The target, a bacterial deaminase: MQCSVFIATSVDGFIAKADGEIDWLSLAHLEGEDYGYQVFADSTDVLVMGRNSFEKVMSFPQWPYGDKPVVVVSRGLRELPADAPPSVELSREQPQALAAGLQQRGFQRVYLDGGQLIQSFLAAGLIDDMVLTTLPITLGSGIPLFAAATLPDQVSHEQRWQLLSHQIYSNGVLQRCYKKA

The starting design, a 92-residue minibinder: MEKQLRKFLDRVLEQAKANGGEVKVADPGANGPHMEKTITIAKEGIELYEEFLEALKGPVSVEEALRIAAAVNPELAKLVLMFVETYRRSSR

The predicted pose of the binder on its target:
Amino acid sequence: MQCSVFIATSVDGFIAKADGEIDWLSLAHLEGEDYGYQVFADSTDVLVMGRNSFEKVMSFPQWPYGDKPVVVVSRGLRELPADAPPSVELSREQPQALAAGLQQRGFQRVYLDGGQLIQSFLAAGLIDDMVLTTLPITLGSGIPLFAAATLPDQVSHEQRWQLLSHQIYSNGVLQRCYKKA
Amino acid sequence: MEKQLRKFLDRVLEQAKANGGEVKVADPGANGPHMEKTITIAKEGIELYEEFLEALKGPVSVEEALRIAAAVNPELAKLVLMFVETYRRSSR
Repeated sequence: MQCSVFIATSVDGFIAKADGEIDWLSLAHLEGEDYGYQVFADSTDVLVMGRNSFEKVMSFPQWPYGDKPVVVVSRGLRELPADAPPSVELSREQPQALAAGLQQRGFQRVYLDGGQLIQSFLAAGLIDDMVLTTLPITLGSGIPLFAAATLPDQVSHEQRWQLLSHQIYSNGVLQRCYKKA
Repeated sequence: MEKQLRKFLDRVLEQAKANGGEVKVADPGANGPHMEKTITIAKEGIELYEEFLEALKGPVSVEEALRIAAAVNPELAKLVLMFVETYRRSSR
């Protein structure tokens, strides 16, 4: 089973400002361009997201994932809201237990969404591939994609990645596709 | 689909009324569906939109939704088409 990430960062590696604001992502707007998102999303058979990602997406007038199975990871959320799509389920499991359970259910490719969830799966060594879209901006501070503070004094934090492809866009955006080496 | 399309149109109207005409919708891209765009419906468009939905009183066909959109705001027509495309992917 593959765990896959599709996410945007600043040049200096942040996914959001410190308060969670993502207003700077408007720099990526190009008419008619989705940066390969729909192809990526269609290639995944289950979506795993954090509570904040779930609540953001629930706020839109339309649920964007159709009937795709979705697992919301939260220890604080006791139950799903009544208007949650029937394909959504709640989990309190840690990354390794969650991944093992999804594999046993026959899922082949997991879409991981949400900064904190992605960081926890990175720390567990469970991310197999990443599509990284870098916007031409430095934020200086904020929520990092790669949480260096997770393992400050332990053995190697390093993971090698093989570059599979890249694309440069007219607005200064760079997209890179990596797999675990 | 017609019931879900009505619910979608109702949610768009409620957000427009609550936020001075602004509606935030998913605009999938570099950060997946977390990328959003804002459409703005003018006050006159909101009033007309509300009148159309009151007149329909139930599920809304795609044809009815597009007629409302044409009268209210061209960006709303794009949202109706996006809704239909997303719904059909789910239904296969």

All structures and outcomes described here were predicted by computation, and none was measured.

The binder met the site in three regions. Its first helix and strand gathered around a target loop carrying F60, P61 and Q62. A binder loop, from P28 to M35, reached among target residues including A8, L25, Y35, Y37 and the acidic D113. The binder's fourth helix lay against target Q38, Q62, G66 and D67. Each design was made by editing the best binder so far, called the parent, and was compared with it.

## Design 1: positions 25 and 34

With V25->F in the first strand and H34->I in the loop, predicted affinity fell. Binder F25 rested on target P61, as valine had. Binder H34 had hydrogen-bonded to target D113, whereas isoleucine left that residue and lay against target S53 and V57. Depriving a carboxylate of its polar partner was a plausible cost, although the bulkier F25 may also have contributed. Neither edit was kept.

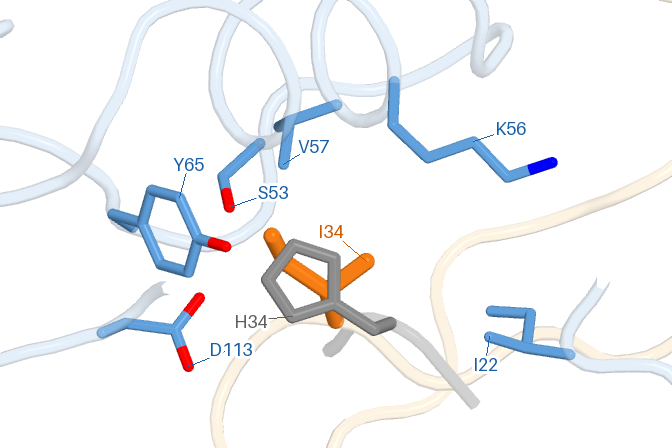
H34->I among target S53, V57 and D113, with the old side chain in gray, the new one in orange and target residues in blue. Here and below, any dashes link polar atoms that lie close in one sampled model; a bond that most other predictions lack is treated as absent in the text.

## Design 2: positions 11 and 34

The edits R11->K and H34->K left predicted binding essentially unchanged. In the first helix, binder K11 still touched target P61 but lacked arginine's hydrogen bonds to the backbone of target M58, F60 and P61. Binder K34 formed a salt bridge with target D113 and a hydrogen bond to target S53. Unlike isoleucine, lysine preserved a polar partner for the acid. Both edits may have been harmless, or a gain may have offset a loss. The parent stayed.

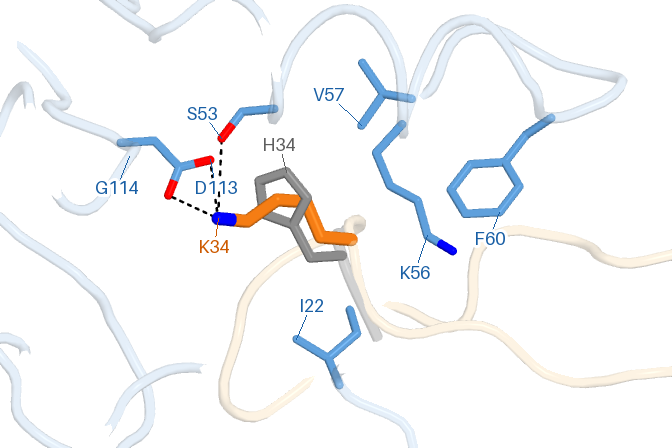
H34->K with target S53, K56 and D113.

## Design 3: positions 28 and 90

Combining P28->G with S90->T gave about the same predicted affinity as the parent, which was retained. Binder P28 had leaned on target Y37, while glycine only grazed target E33 and D34. In the fourth helix, binder T90 kept serine's contact with target G66 but lost target D67. Neither lost contact appeared essential.

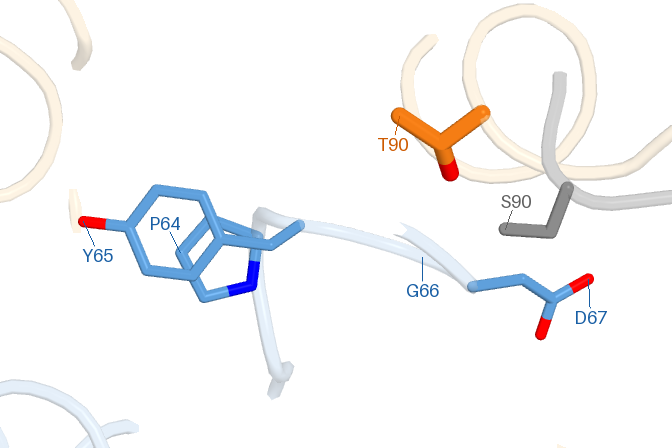
S90->T beside target P64, Y65, G66 and D67.

## Design 4: positions 12 and 29

The design carrying V12->Y and G29->Y came out far behind in the prediction and was dropped. Binder V12 had sat against target P61, and binder G29 had skimmed target F6, D34, Y35 and Y37. Neither tyrosine found a stable contact. The binder shifted, and its P28 and A30 came away from target Y37 and Y35, respectively. At least one position probably lacked room for an aromatic ring.

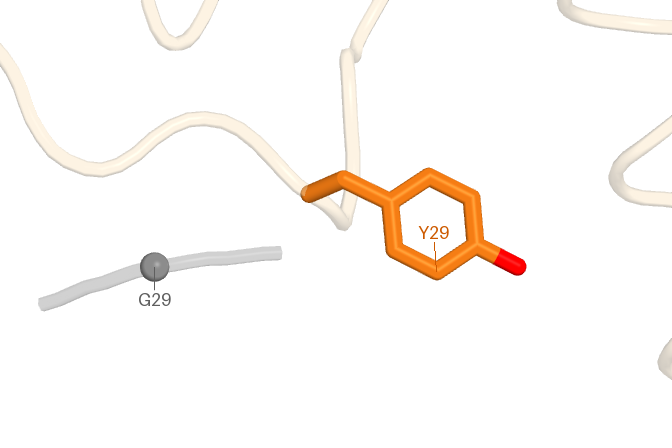
G29->Y, with the old binder laid onto the new pose and no target residue near enough to draw.

## Design 5: positions 30 and 33

After the loop edits A30->M and P33->M, predicted binding was reduced. Binder M30 added target A8 and A28 to alanine's contacts with target Y35 and T133. Binder M33 touched target Y37, P64 and Y65, just as proline had. The contacts alone did not explain the decline, though long, flexible side chains may have been costly to fit and hold in place. Both edits were discarded.

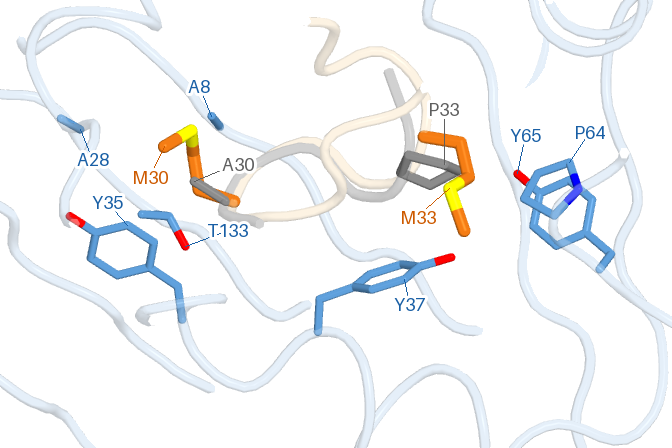
A30->M and P33->M among target A8, Y35, Y37, Y65 and T133.

## Design 6: positions 10 and 54

With D10->E in the first helix and E54->K in the second, predicted affinity held roughly level. Neither position engaged the target consistently before or after, which probably explained why even a charge reversal was tolerated. Binder R11 lost its hydrogen bond to the backbone of target P61 without evident cost. The parent remained in place.

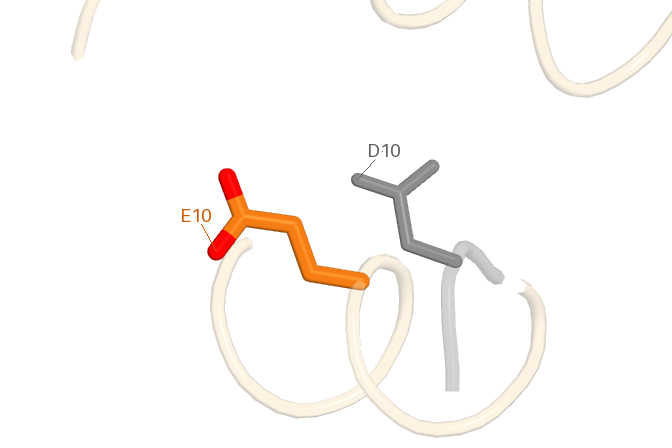
D10->E, with no target residue close enough to be shown.

## Design 7: positions 24 and 87

The pair K24->P and Y87->F lowered predicted affinity and was not carried forward. Both before and after, binder position 24 only brushed target F60 and P61, and position 87 only brushed target Q62. Binder R89 even gained a salt bridge with target D42, so the contacts offered no explanation. Proline lacks a backbone NH and often suits strands poorly, so it may have disturbed the binder's first strand.

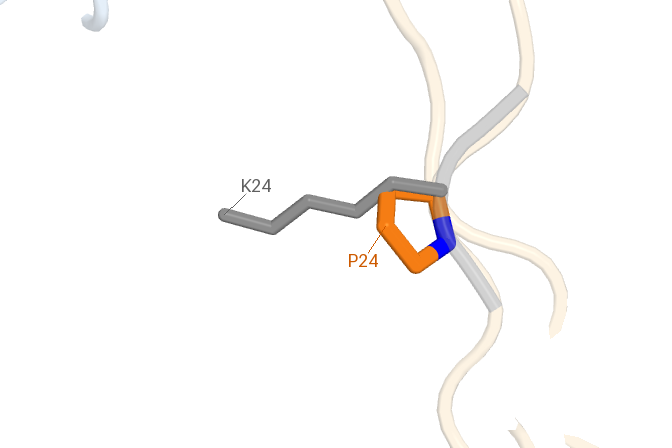
K24->P, with no target residue within drawing range.

## Design 8: positions 8 and 35

When F8->W was combined with M35->W, predicted affinity fell steeply. In the parent, binder F8 had nestled against target P61 and Q62, and binder M35 against target L25 and A28. The edited binder could not be placed reliably, so its contacts were unknown. Tryptophan may have been too bulky for either patch or for both. The edits were dropped.

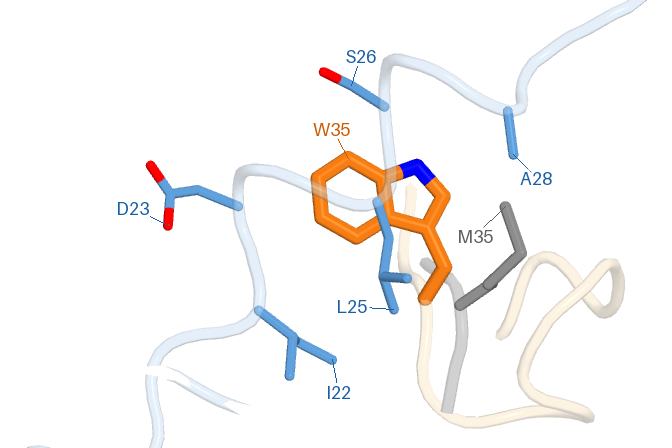
M35->W near target I22, L25 and A28.

## Design 9: positions 29 and 35

The loop edits G29->R and M35->I greatly reduced predicted binding, and the parent stood. Binder R29 made only glancing contact with the acidic target stretch from E31 to D34, forming no salt bridge. Binder I35 kept target L25 but no longer reached target A28. Binder P28 also lost target Y37, and binder A30 lost target Y35 and T133. Similar losses had accompanied G29->Y, suggesting that a large residue at position 29 unseated the loop, although neither design isolated it.

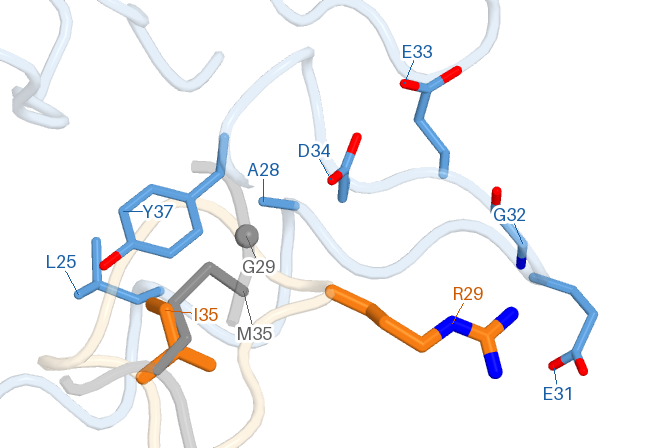
G29->R and M35->I with target L25, A28, E31, D34 and Y37.

## Design 10: positions 79 and 87

With L79->I and Y87->L, both in the fourth helix, predicted affinity rose sharply. Binder I79 lightly touched target Q62, where leucine had made no lasting contact, and binder L87 gave up tyrosine's faint contact with that same glutamine.

The larger changes lay elsewhere. Target Q62 now hydrogen-bonded to the backbone of binder A26 instead of binder F83, and it parted from binder T86. Binder A26 also settled against target P64. Repacking of the helix may have let the first strand sit better, but neither edit could be credited alone. This design became the parent.

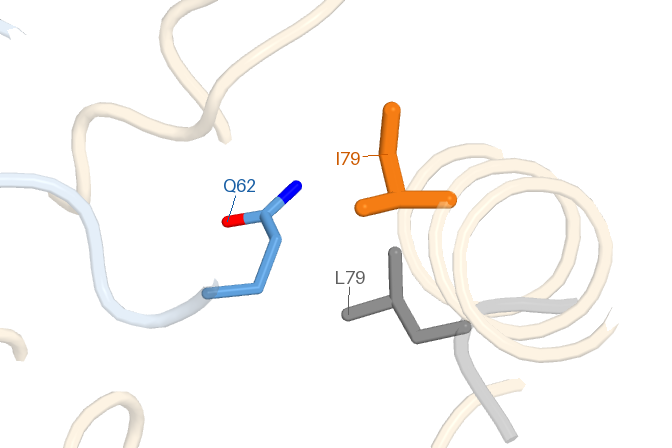
L79->I next to target Q62.

## Design 11: positions 33 and 87

The design with P33->A and L87->Y came out ahead in the prediction. In the parent, binder P33 had contacted target Y65, Y111 and D113, with a hydrogen bond from its backbone to that Y65. The smaller alanine lay against target P64 and Y65. The restored binder Y87 rested on target G66 and D67, whereas leucine had found no regular partner. Binder K7 also gained a hydrogen bond to the backbone of target D83.

Alanine may have eased the loop's fit, while tyrosine offered a broad ring to the backbone exposed at a target glycine. Their contributions were not separated, and both edits passed into the new parent alongside I79.

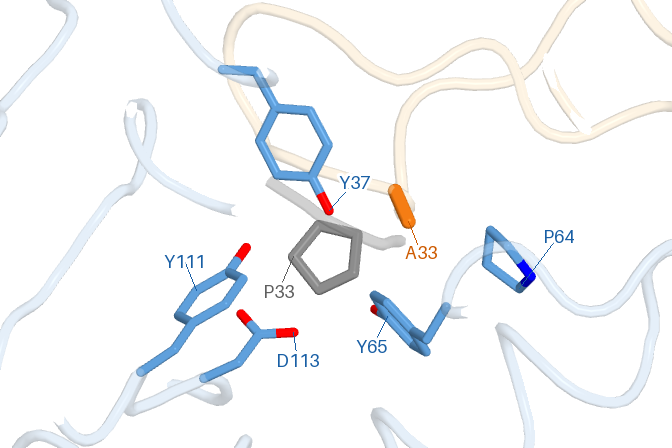
P33->A among target P64, Y65, Y111 and D113.

## Design 12: positions 15 and 30

Introducing Q15->R and A30->P reduced predicted affinity. Binder R15 kept glutamine's hydrogen bond to the backbone of target S59, added that of target F60 and touched target P61. Binder P30 retained alanine's partners, reached target A28 and made a backbone-to-backbone hydrogen bond with target A8. However, binder R11 traded its bonds to target M58 and F60 for target P61, and binder K7 lost target D83. The neighboring arginines may have competed for the same stretch of backbone. Neither edit was kept.

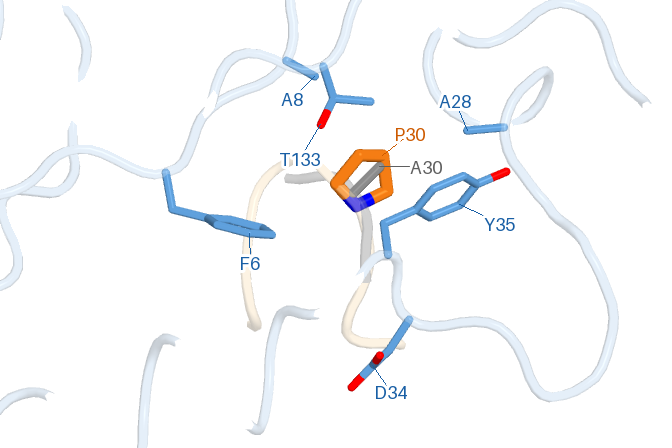
A30->P surrounded by target A8, A28, Y35 and T133.

## Design 13: positions 31 and 87

The edits N31->M and Y87->F put the design far behind in the prediction, and it was set aside. Binder N31 had hydrogen-bonded to the backbone of target A8. Methionine still touched that residue but lost the bond, and exchanged target L25 for target Y35 and T133. Binder F87 left target G66 and D67 and merely grazed target Q62. Each edit removed a polar group, and either loss could have mattered.

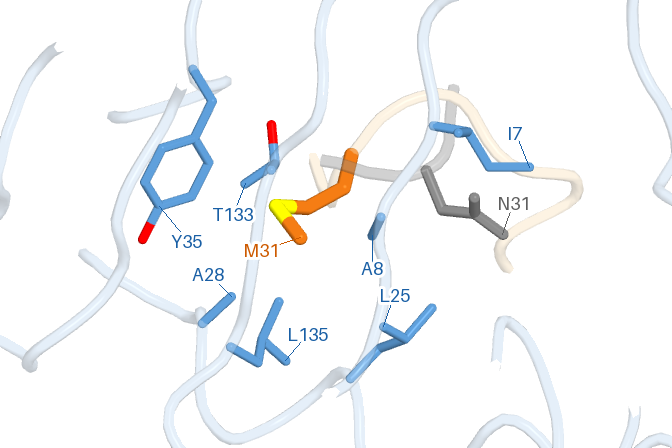
N31->M with target A8, L25, Y35 and T133.

## Design 14: positions 28 and 89

Following P28->V and R89->K, predicted binding was strongly reduced. Binder V28 preserved the contact with target Y37. Binder R89 had lain against target Q38 and formed a salt bridge with target D42, while K89 made only a hydrogen bond from its backbone to target Q38. The shorter lysine may have failed to reach the acid. Branched valine could also have strained the loop where glycine had seemed tolerable. The parent was retained.

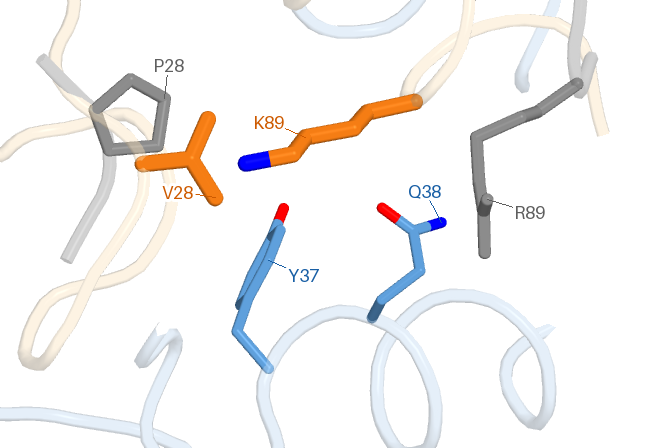
R89->K and P28->V near target Y37 and Q38, with the old binder laid onto the new pose.

## Design 15: positions 8 and 26

With F8->H and A26->E, predicted affinity dropped sharply. Binder F8 had covered target P61 and Q62, and binder A26 had sat against target F60 while its backbone bonded to target Q62. No dependable arrangement emerged for the new complex. Histidine may have weakened the nonpolar contact, or glutamate may have forced bulk and charge against an aromatic surface. Neither edit was adopted.

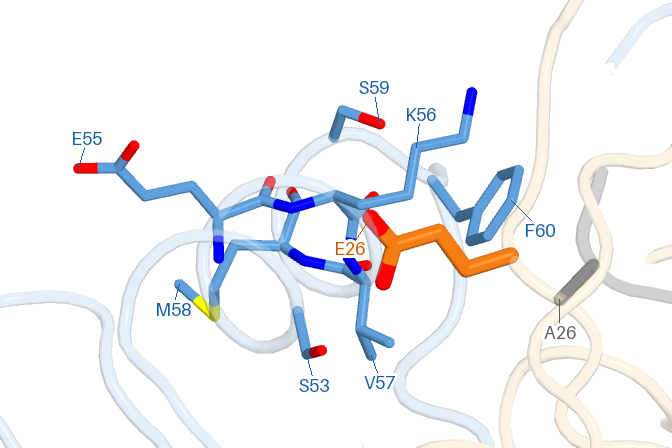
A26->E near target K56, S59 and F60, with the variant laid onto the parent's pose.

## The best design and what the target favored

Design 11 was the best overall: MEKQLRKFLDRVLEQAKANGGEVKVADPGANGAHMEKTITIAKEGIELYEEFLEALKGPVSVEEALRIAAAVNPELAKIVLMFVETYRRSSR

It differed from the start only by P33->A and L79->I, since position 87 had returned to tyrosine. Its interface was modelled with confidence, and its predicted affinity was far above that of the starting design.

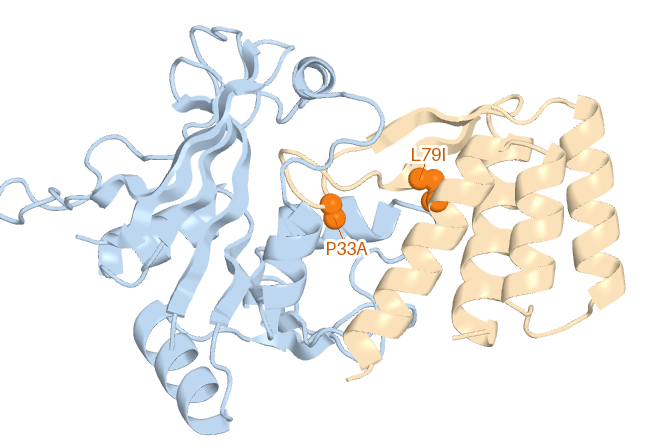
The final complex, with the target in pale blue, the binder in pale orange and the side chains changed by P33->A and L79->I as orange spheres.

The predictions favored nonpolar binder residues around target F60 and P61: phenylalanine at 8, valine at 12 and 25, and alanine at 26. Beside them, binder R11 and Q15 supplied hydrogen bonds to the target backbone, and binder E36 paired with target K56. In the binder loop, they favored small residues at 29, 30 and 33, asparagine at 31 for the backbone of target A8, a hydrogen-bond donor such as histidine or lysine at 34 for target D113, and methionine at 35 against target L25. In the fourth helix, the favored combination was I79, Y87 against target G66 and D67, and R89 paired with target D42.

Because edits came in pairs, these preferences remained inferences. The predictions argued against extra bulk at binder positions 8, 12, 29 and 35, charge at 26, and nonpolar replacements at 31 or 34. They favored keeping the loop compact and its polar partners satisfied over enlarging side chains to touch more of the target.